User: The target is the YHS domain-containing protein from a Gemmatimonadota bacterium.

Target sequence: MAGAQRSTSSVSAATQVRHFAINVDDAGVALHGHDPVSYFTDSKPQLGNAAFTATHEGATYRFASASHRDVFVAAPARYLPQYGGYCAMGVTGGAKYDIDPSAWRIEDGKLFLNKNPSVQKSWLKDIPGNITKADSKWPKILGDTPKGR

Starting binder: QEHYESYGISADKFIKLAIKYLRELPATSEELARWKREALADYERLRREAGGDSPEKLREAIEIRDKYQPREAPLQAKGEAAARARREARRQQ

Here is the predicted structure of the unmutated complex.
Amino acid sequence: MAGAQRSTSSVSAATQVRHFAINVDDAGVALHGHDPVSYFTDSKPQLGNAAFTATHEGATYRFASASHRDVFVAAPARYLPQYGGYCAMGVTGGAKYDIDPSAWRIEDGKLFLNKNPSVQKSWLKDIPGNITKADSKWPKILGDTPKGR
Amino acid sequence: QEHYESYGISADKFIKLAIKYLRELPATSEELARWKREALADYERLRREAGGDSPEKLREAIEIRDKYQPREAPLQAKGEAAARARREARRQQ
């Protein structure tokens, strides 16, 4: 069995080096520290608190409350941003860009983020088309290095 | 193990929230409906087990989540793509 060649620290380092599937800062925090649940419950971006966190698939999420953390932990798929938390419009072109937490949209129960309000305006012009294209591209770029921030 | 306990959520609360999410999730395809029924059955079985609210029960509940959750997005995307294709075909009539 080849299992003995794996170690937790090697796997963590290799994951950070080999692909960037989730958009996190240097401390491993997603969404610029914003609460992913608040978009759904309060219809606004809201900063999380370092006292309320959860790790999911190697990324740290911060929450505005223990209640928000609890609902996320039980059902992360409901609240995770699409495309690893990269710019939804960028993914249609096969690129990973950072996002502005204020450039958000919930469509069909899913959270989409964009680089800034101007990029979001373009994305809104054809939401179904952009989602279809991004869904096709995303699996192919999972390991790609992000573009400039 | 310490990650589960450090969340501060009880097994019973975790299971309740997971069941609530699944019951409220729309079943937009037969595949998604079947997947949903299977996940609910696993949580309901765990909820009925003796032994009360424990770290072990929480670990089992998280294992159920991890077993099912990765399939949710692909199943939703497949059903949504089919729905978009049907809408597009109707618009061309």

Structures and binding outcomes here are computed rather than measured, reflecting how a prediction model judges each variant's interface.

What does R84Y in the binder's third helix do?

Reply: R84Y is predicted to boost binding, and this candidate becomes the reference. The arginine rests against target P128 and hydrogen-bonds to T132. In a shifted pose, the tyrosine loses that bond but lies across target P128, G129 and T132. Its flat ring may suit these small residues.

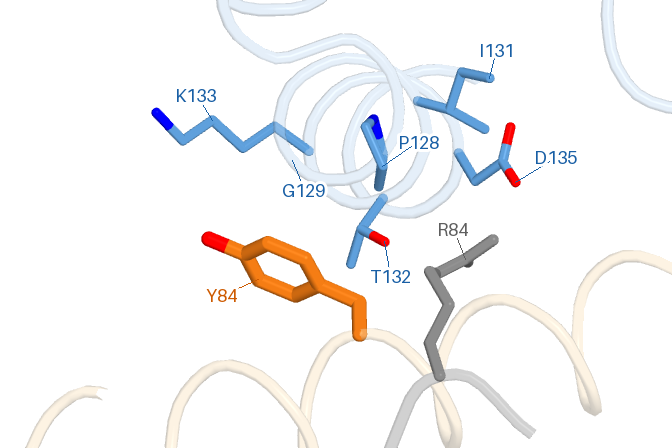
R84Y near target P128, G129, I131, T132, K133 and D135, with the old side chain gray, the new one orange and target residues blue. The close-ups each come from a single predicted structure, whose polar contacts are dashed; a bond that most other predictions lack is treated as absent in the text.

User: What about K13N/Q69H, in the first and third helices?

Reply: The pair is predicted to be tolerated, with no real gain, so the reference stays. Binder K13 forms a salt bridge with target D70, which the shorter, neutral asparagine only grazes. The pose shifts, and binder H69 touches target P76 as well as A77, the glutamine's partner. A loss and a gain may cancel, but neither change is tested alone.

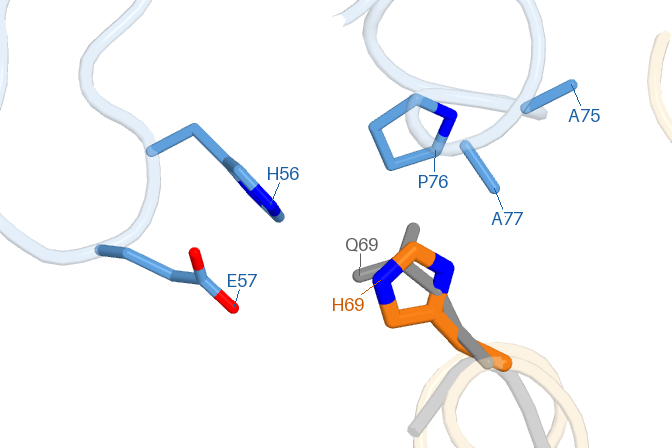
Q69H beside target H56, E57, A75, P76 and A77.

User: How does I62R/Y84R, both in the third helix, fare?

Reply: The modelled interface deteriorates sharply. Binder I62 has no stable target contact, while Y84R removes the ring lying on target P128, G129 and T132. The candidate cannot be placed reliably, so its new contacts are unknown. Since the starting binder docks with R84, suspicion falls on I62R or the combination.

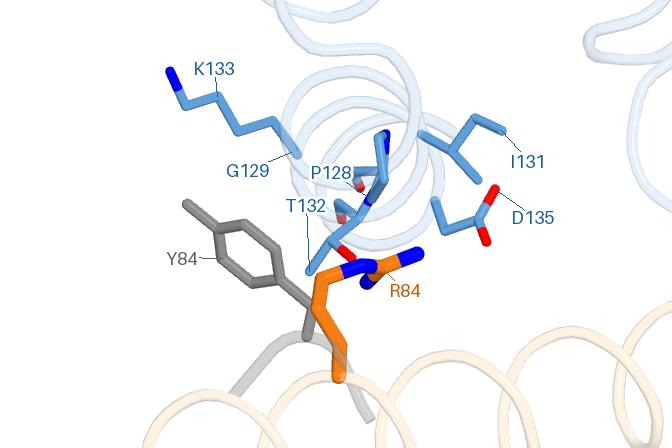
Y84R overlaid on the reference pose, with target P128, G129, I131, T132, K133 and D135.

User: And L17K in the first helix?

Reply: L17K is predicted to be severely damaging. The leucine sits against target D70 and V71, and with lysine no dependable binding arrangement emerges. Although the acidic D70 is close, this spot probably needs a nonpolar side chain, as partly burying a charge is costly.

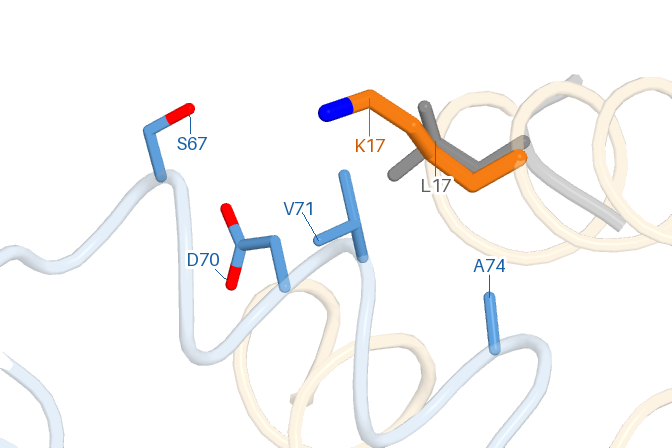
L17K superimposed on the reference pose, near target S67, D70, V71 and A74.

User: What happens with Y7L, in the binder's opening loop?

Reply: It is predicted to diminish binding greatly. The tyrosine leans on target A54 and V73 and hydrogen-bonds to the backbone of T55, while its own backbone bonds to target R69. The leucine candidate has no trustworthy pose. Leucine is hydrophobic but lacks both the ring and the hydroxyl, and either loss could matter.

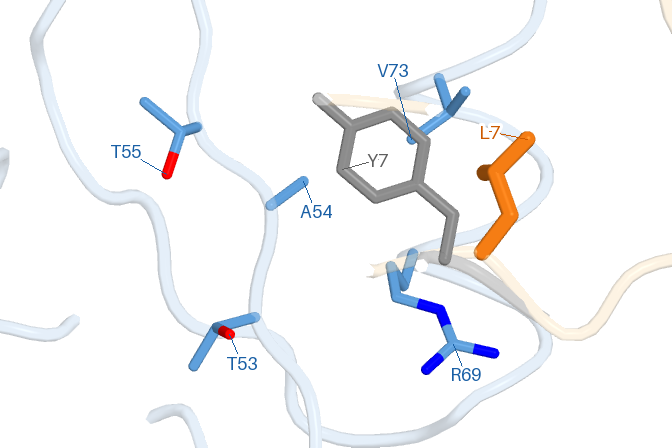
Y7L with target T53, A54, T55, R69 and V73.

User: What comes of Y21D/R65V, in the first and third helices?

Reply: The modelled interface deteriorates badly, leaving the binder's placement uncertain. In the reference, binder Y21 covers target A75 and R78, and binder R65 hydrogen-bonds to the backbone of target V73 while pressing against P76. Both replacements are much shorter and may fail to reach, though their effects cannot be separated here.

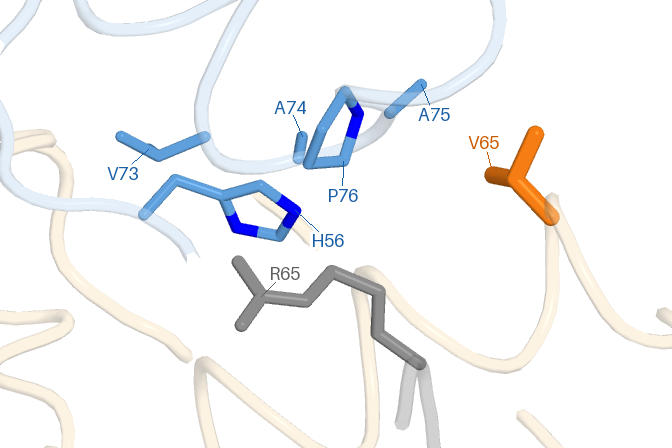
R65V laid onto the reference pose, beside target H56, V73, A74, A75 and P76.

User: How about E2Q/R65I?

Reply: This pair is predicted to be highly damaging, and no reliable pose results. Binder E2, in the opening loop, only brushes target T55, E57 and G58. R65I seems the likelier cause, because an isoleucine side chain cannot donate the hydrogen bond to target V73.

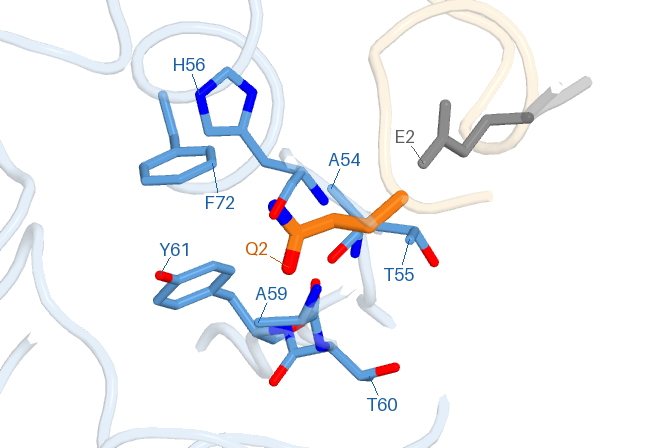
E2Q overlaid on the reference pose, with target A54, T55, H56, A59, T60, Y61 and F72.

User: What does Q69D/Y84R do?

Reply: It is predicted to diminish binding steeply. The candidate gives up the ring near target P128, puts an acid at binder position 69 near target A77, and finds no convincing pose. Repulsion from nearby target E57 is conceivable, but no modelled contact establishes it.

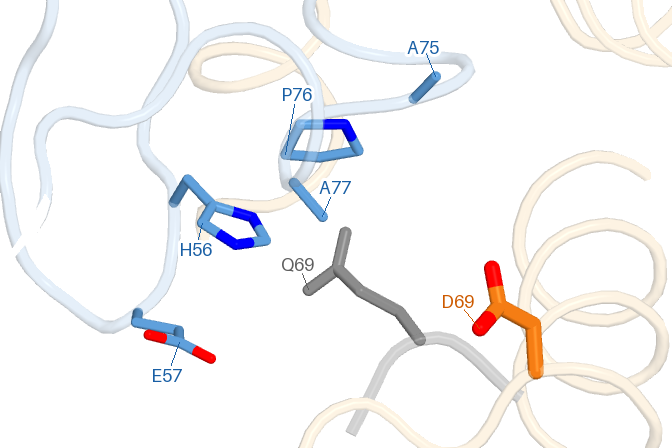
Q69D set onto the reference pose, near target H56, E57, A75, P76 and A77.

User: And R65S by itself?

Reply: The modelled interface deteriorates drastically, and the binder has no clear placement. Serine can form hydrogen bonds, but it is probably too short to reach the backbone of target V73 or to lie along P76 as arginine does.

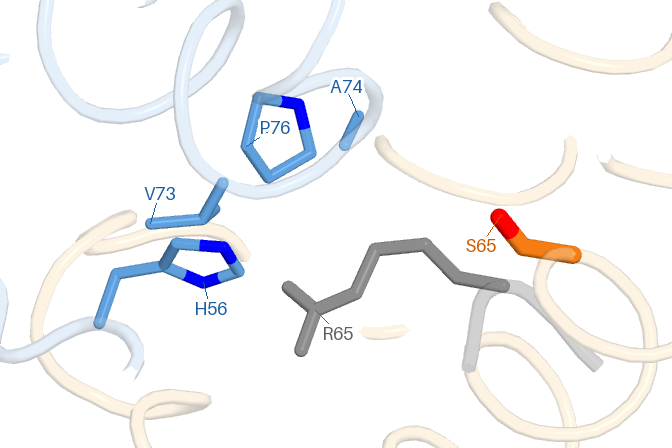
R65S superimposed on the reference pose, with target H56, V73, A74 and P76.

User: What about R65I without the change at binder position 2?

Reply: Alone, R65I is predicted to be severely damaging, again without a dependable pose. It is therefore enough to account for the E2Q/R65I result. Hydrophobic bulk near target P76 apparently cannot replace arginine's reach and its bond to V73.

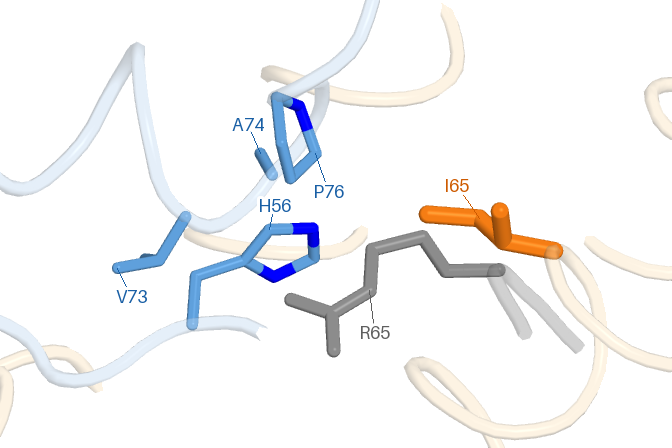
R65I laid onto the reference pose, with target H56, V73, A74 and P76.

User: How does G8D, in the opening loop, fare?

Reply: The modelled interface improves, and G8D joins R84Y in the reference. Glycine hardly meets target R69, whereas in the shifted pose binder D8 hydrogen-bonds to it through the binder's backbone. Aspartate may steady the loop by being less flexible than glycine. Its charge could also suit the nearby arginine, although no salt bridge appears.

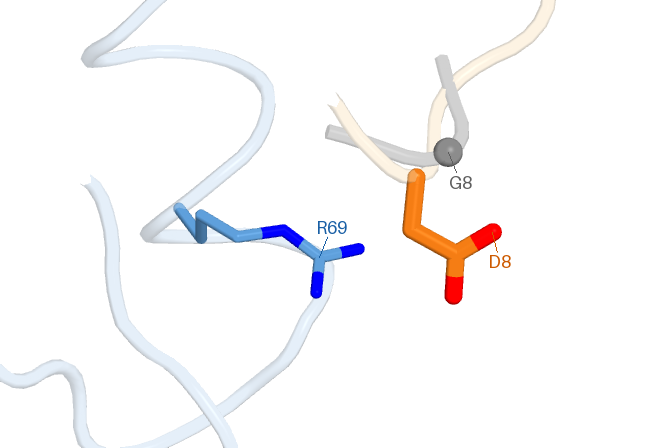
G8D beside target R69.

User: What does R65L do on this reference?

Reply: R65L is predicted to diminish binding greatly, and the candidate cannot be docked with confidence. Like valine and isoleucine, leucine has no side-chain donor for the backbone of target V73. Together with serine, this suggests that the position needs both length and hydrogen bonding.

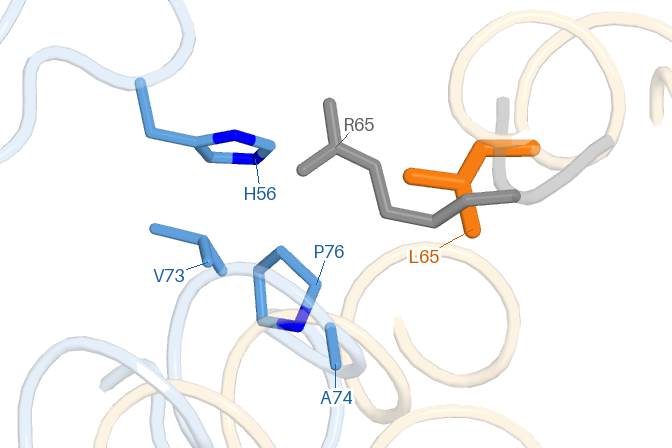
R65L overlaid on the reference pose, near target H56, V73, A74 and P76.

User: What comes of Q69Y/Y84R?

Reply: The pair is predicted to be advantageous and becomes the reference, keeping G8D and undoing R84Y. Binder Q69 only skims target P76 and A77. Y69 nestles against target H56, E57, P76, A77 and L80 and hydrogen-bonds to H56 and E57, so a ring with a polar tip seems to suit this partly nonpolar patch.

In the previous reference, binder Y84 no longer holds a steady contact. The restored R84 meets target P128, hydrogen-bonds to T132 and forms a salt bridge with D135. As the pose shifts, binder L17 also gains target A74, and binder E72 gains target A77. Y84R appears in two damaging pairs as well, which hints that Y69 matters, but no candidate isolates it.

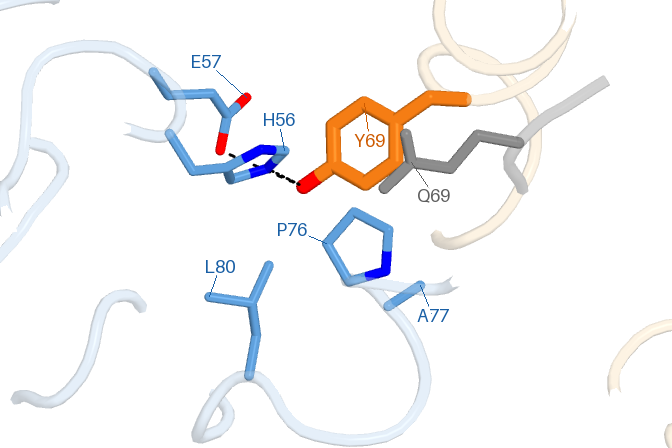
Q69Y among target H56, E57, P76, A77 and L80.

User: And E2L/L17M?

Reply: The modelled interface deteriorates sharply. Binder E2 has only a glancing contact with target R6, and L2 has no lasting one. Binder L17 touches target D70, V71 and A74, but M17 keeps only V71. The pose moves, bringing binder Y7 against target A54 while binder R84 loses its bond to target T132. Branched leucine may fit better than flexible methionine, though E2L could contribute.

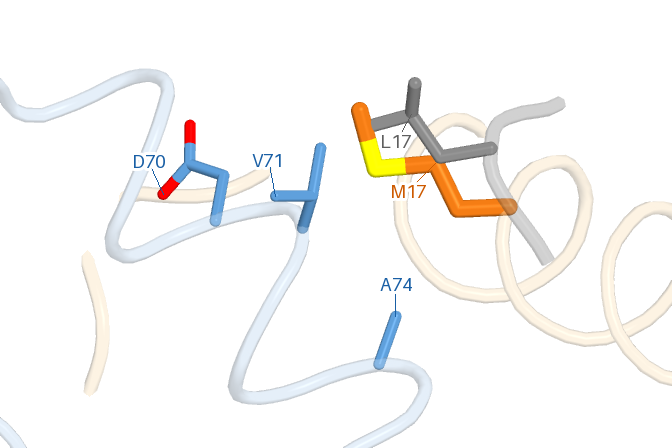
L17M with target D70, V71 and A74.

User: What about E72D, in the third helix?

Reply: E72D is predicted to diminish binding, so the reference stands. Glutamate rests on target A77, while aspartate, one carbon shorter, makes no stable contact. In the altered pose, binder L17 loses target A74, and binder Y69 loses its packing and hydrogen bond with target H56. New contacts from binder Y4 to target R18 and E57 apparently do not compensate. With charge unchanged, length is the likely issue.

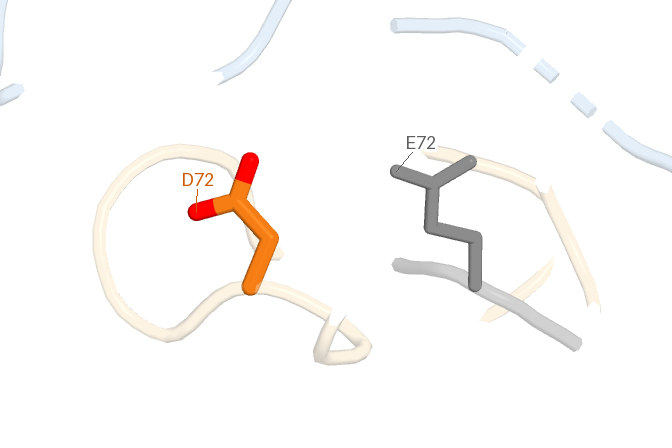
E72D with the old binder laid onto the new pose, where no target residue is near enough to draw.

User: Which design is best overall, and what does this target want from a binder?

Reply: The best carries G8D/Q69Y relative to the start. Its modelled interface is greatly improved and confidently predicted.

Final binder: QEHYESYDISADKFIKLAIKYLRELPATSEELARWKREALADYERLRREAGGDSPEKLREAIEIRDKYYPREAPLQAKGEAAARARREARRQQ

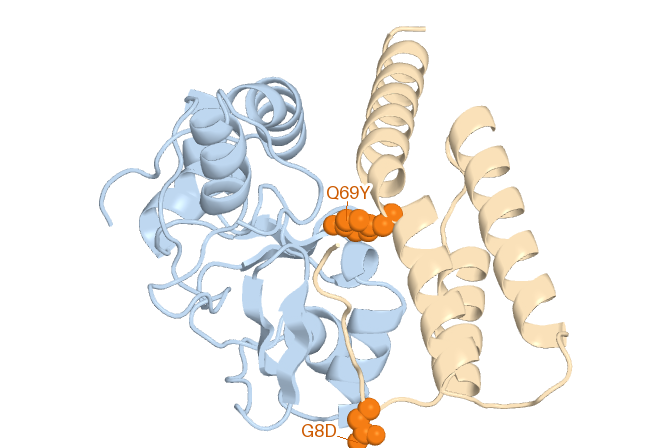
The whole final complex, with the target pale blue, the binder pale orange and side chains that differ from the start as orange spheres.

The predictions favor nonpolar cover for the target's stretch from D70 to A77, with polar bonds around it. Binder Y7, I9, F14, L17 and Y21 supply that cover, and single changes support tyrosine over leucine at 7 and leucine over lysine at 17. Binder K13 and E24 form salt bridges with target D70 and R78 respectively, though K13 seems replaceable, at least alongside Q69H. In the binder's loop, aspartate is preferred to glycine at 8.

On the binder's third helix, they favor arginine at 65 to reach the backbone of target V73, tyrosine at 69 for the patch around target H56 and E57, and glutamate at 72 to touch target A77. Binder position 84 depends on context: tyrosine helps the starting design, while arginine accompanies Y69 and pairs with target D135.

They disfavor short or purely hydrophobic replacements for binder R65, lysine at 17, leucine at 7 and a shorter acid at 72. I62R, Y21D, Q69D, E2L and L17M also warrant caution, although each appears only within a pair predicted to be damaging.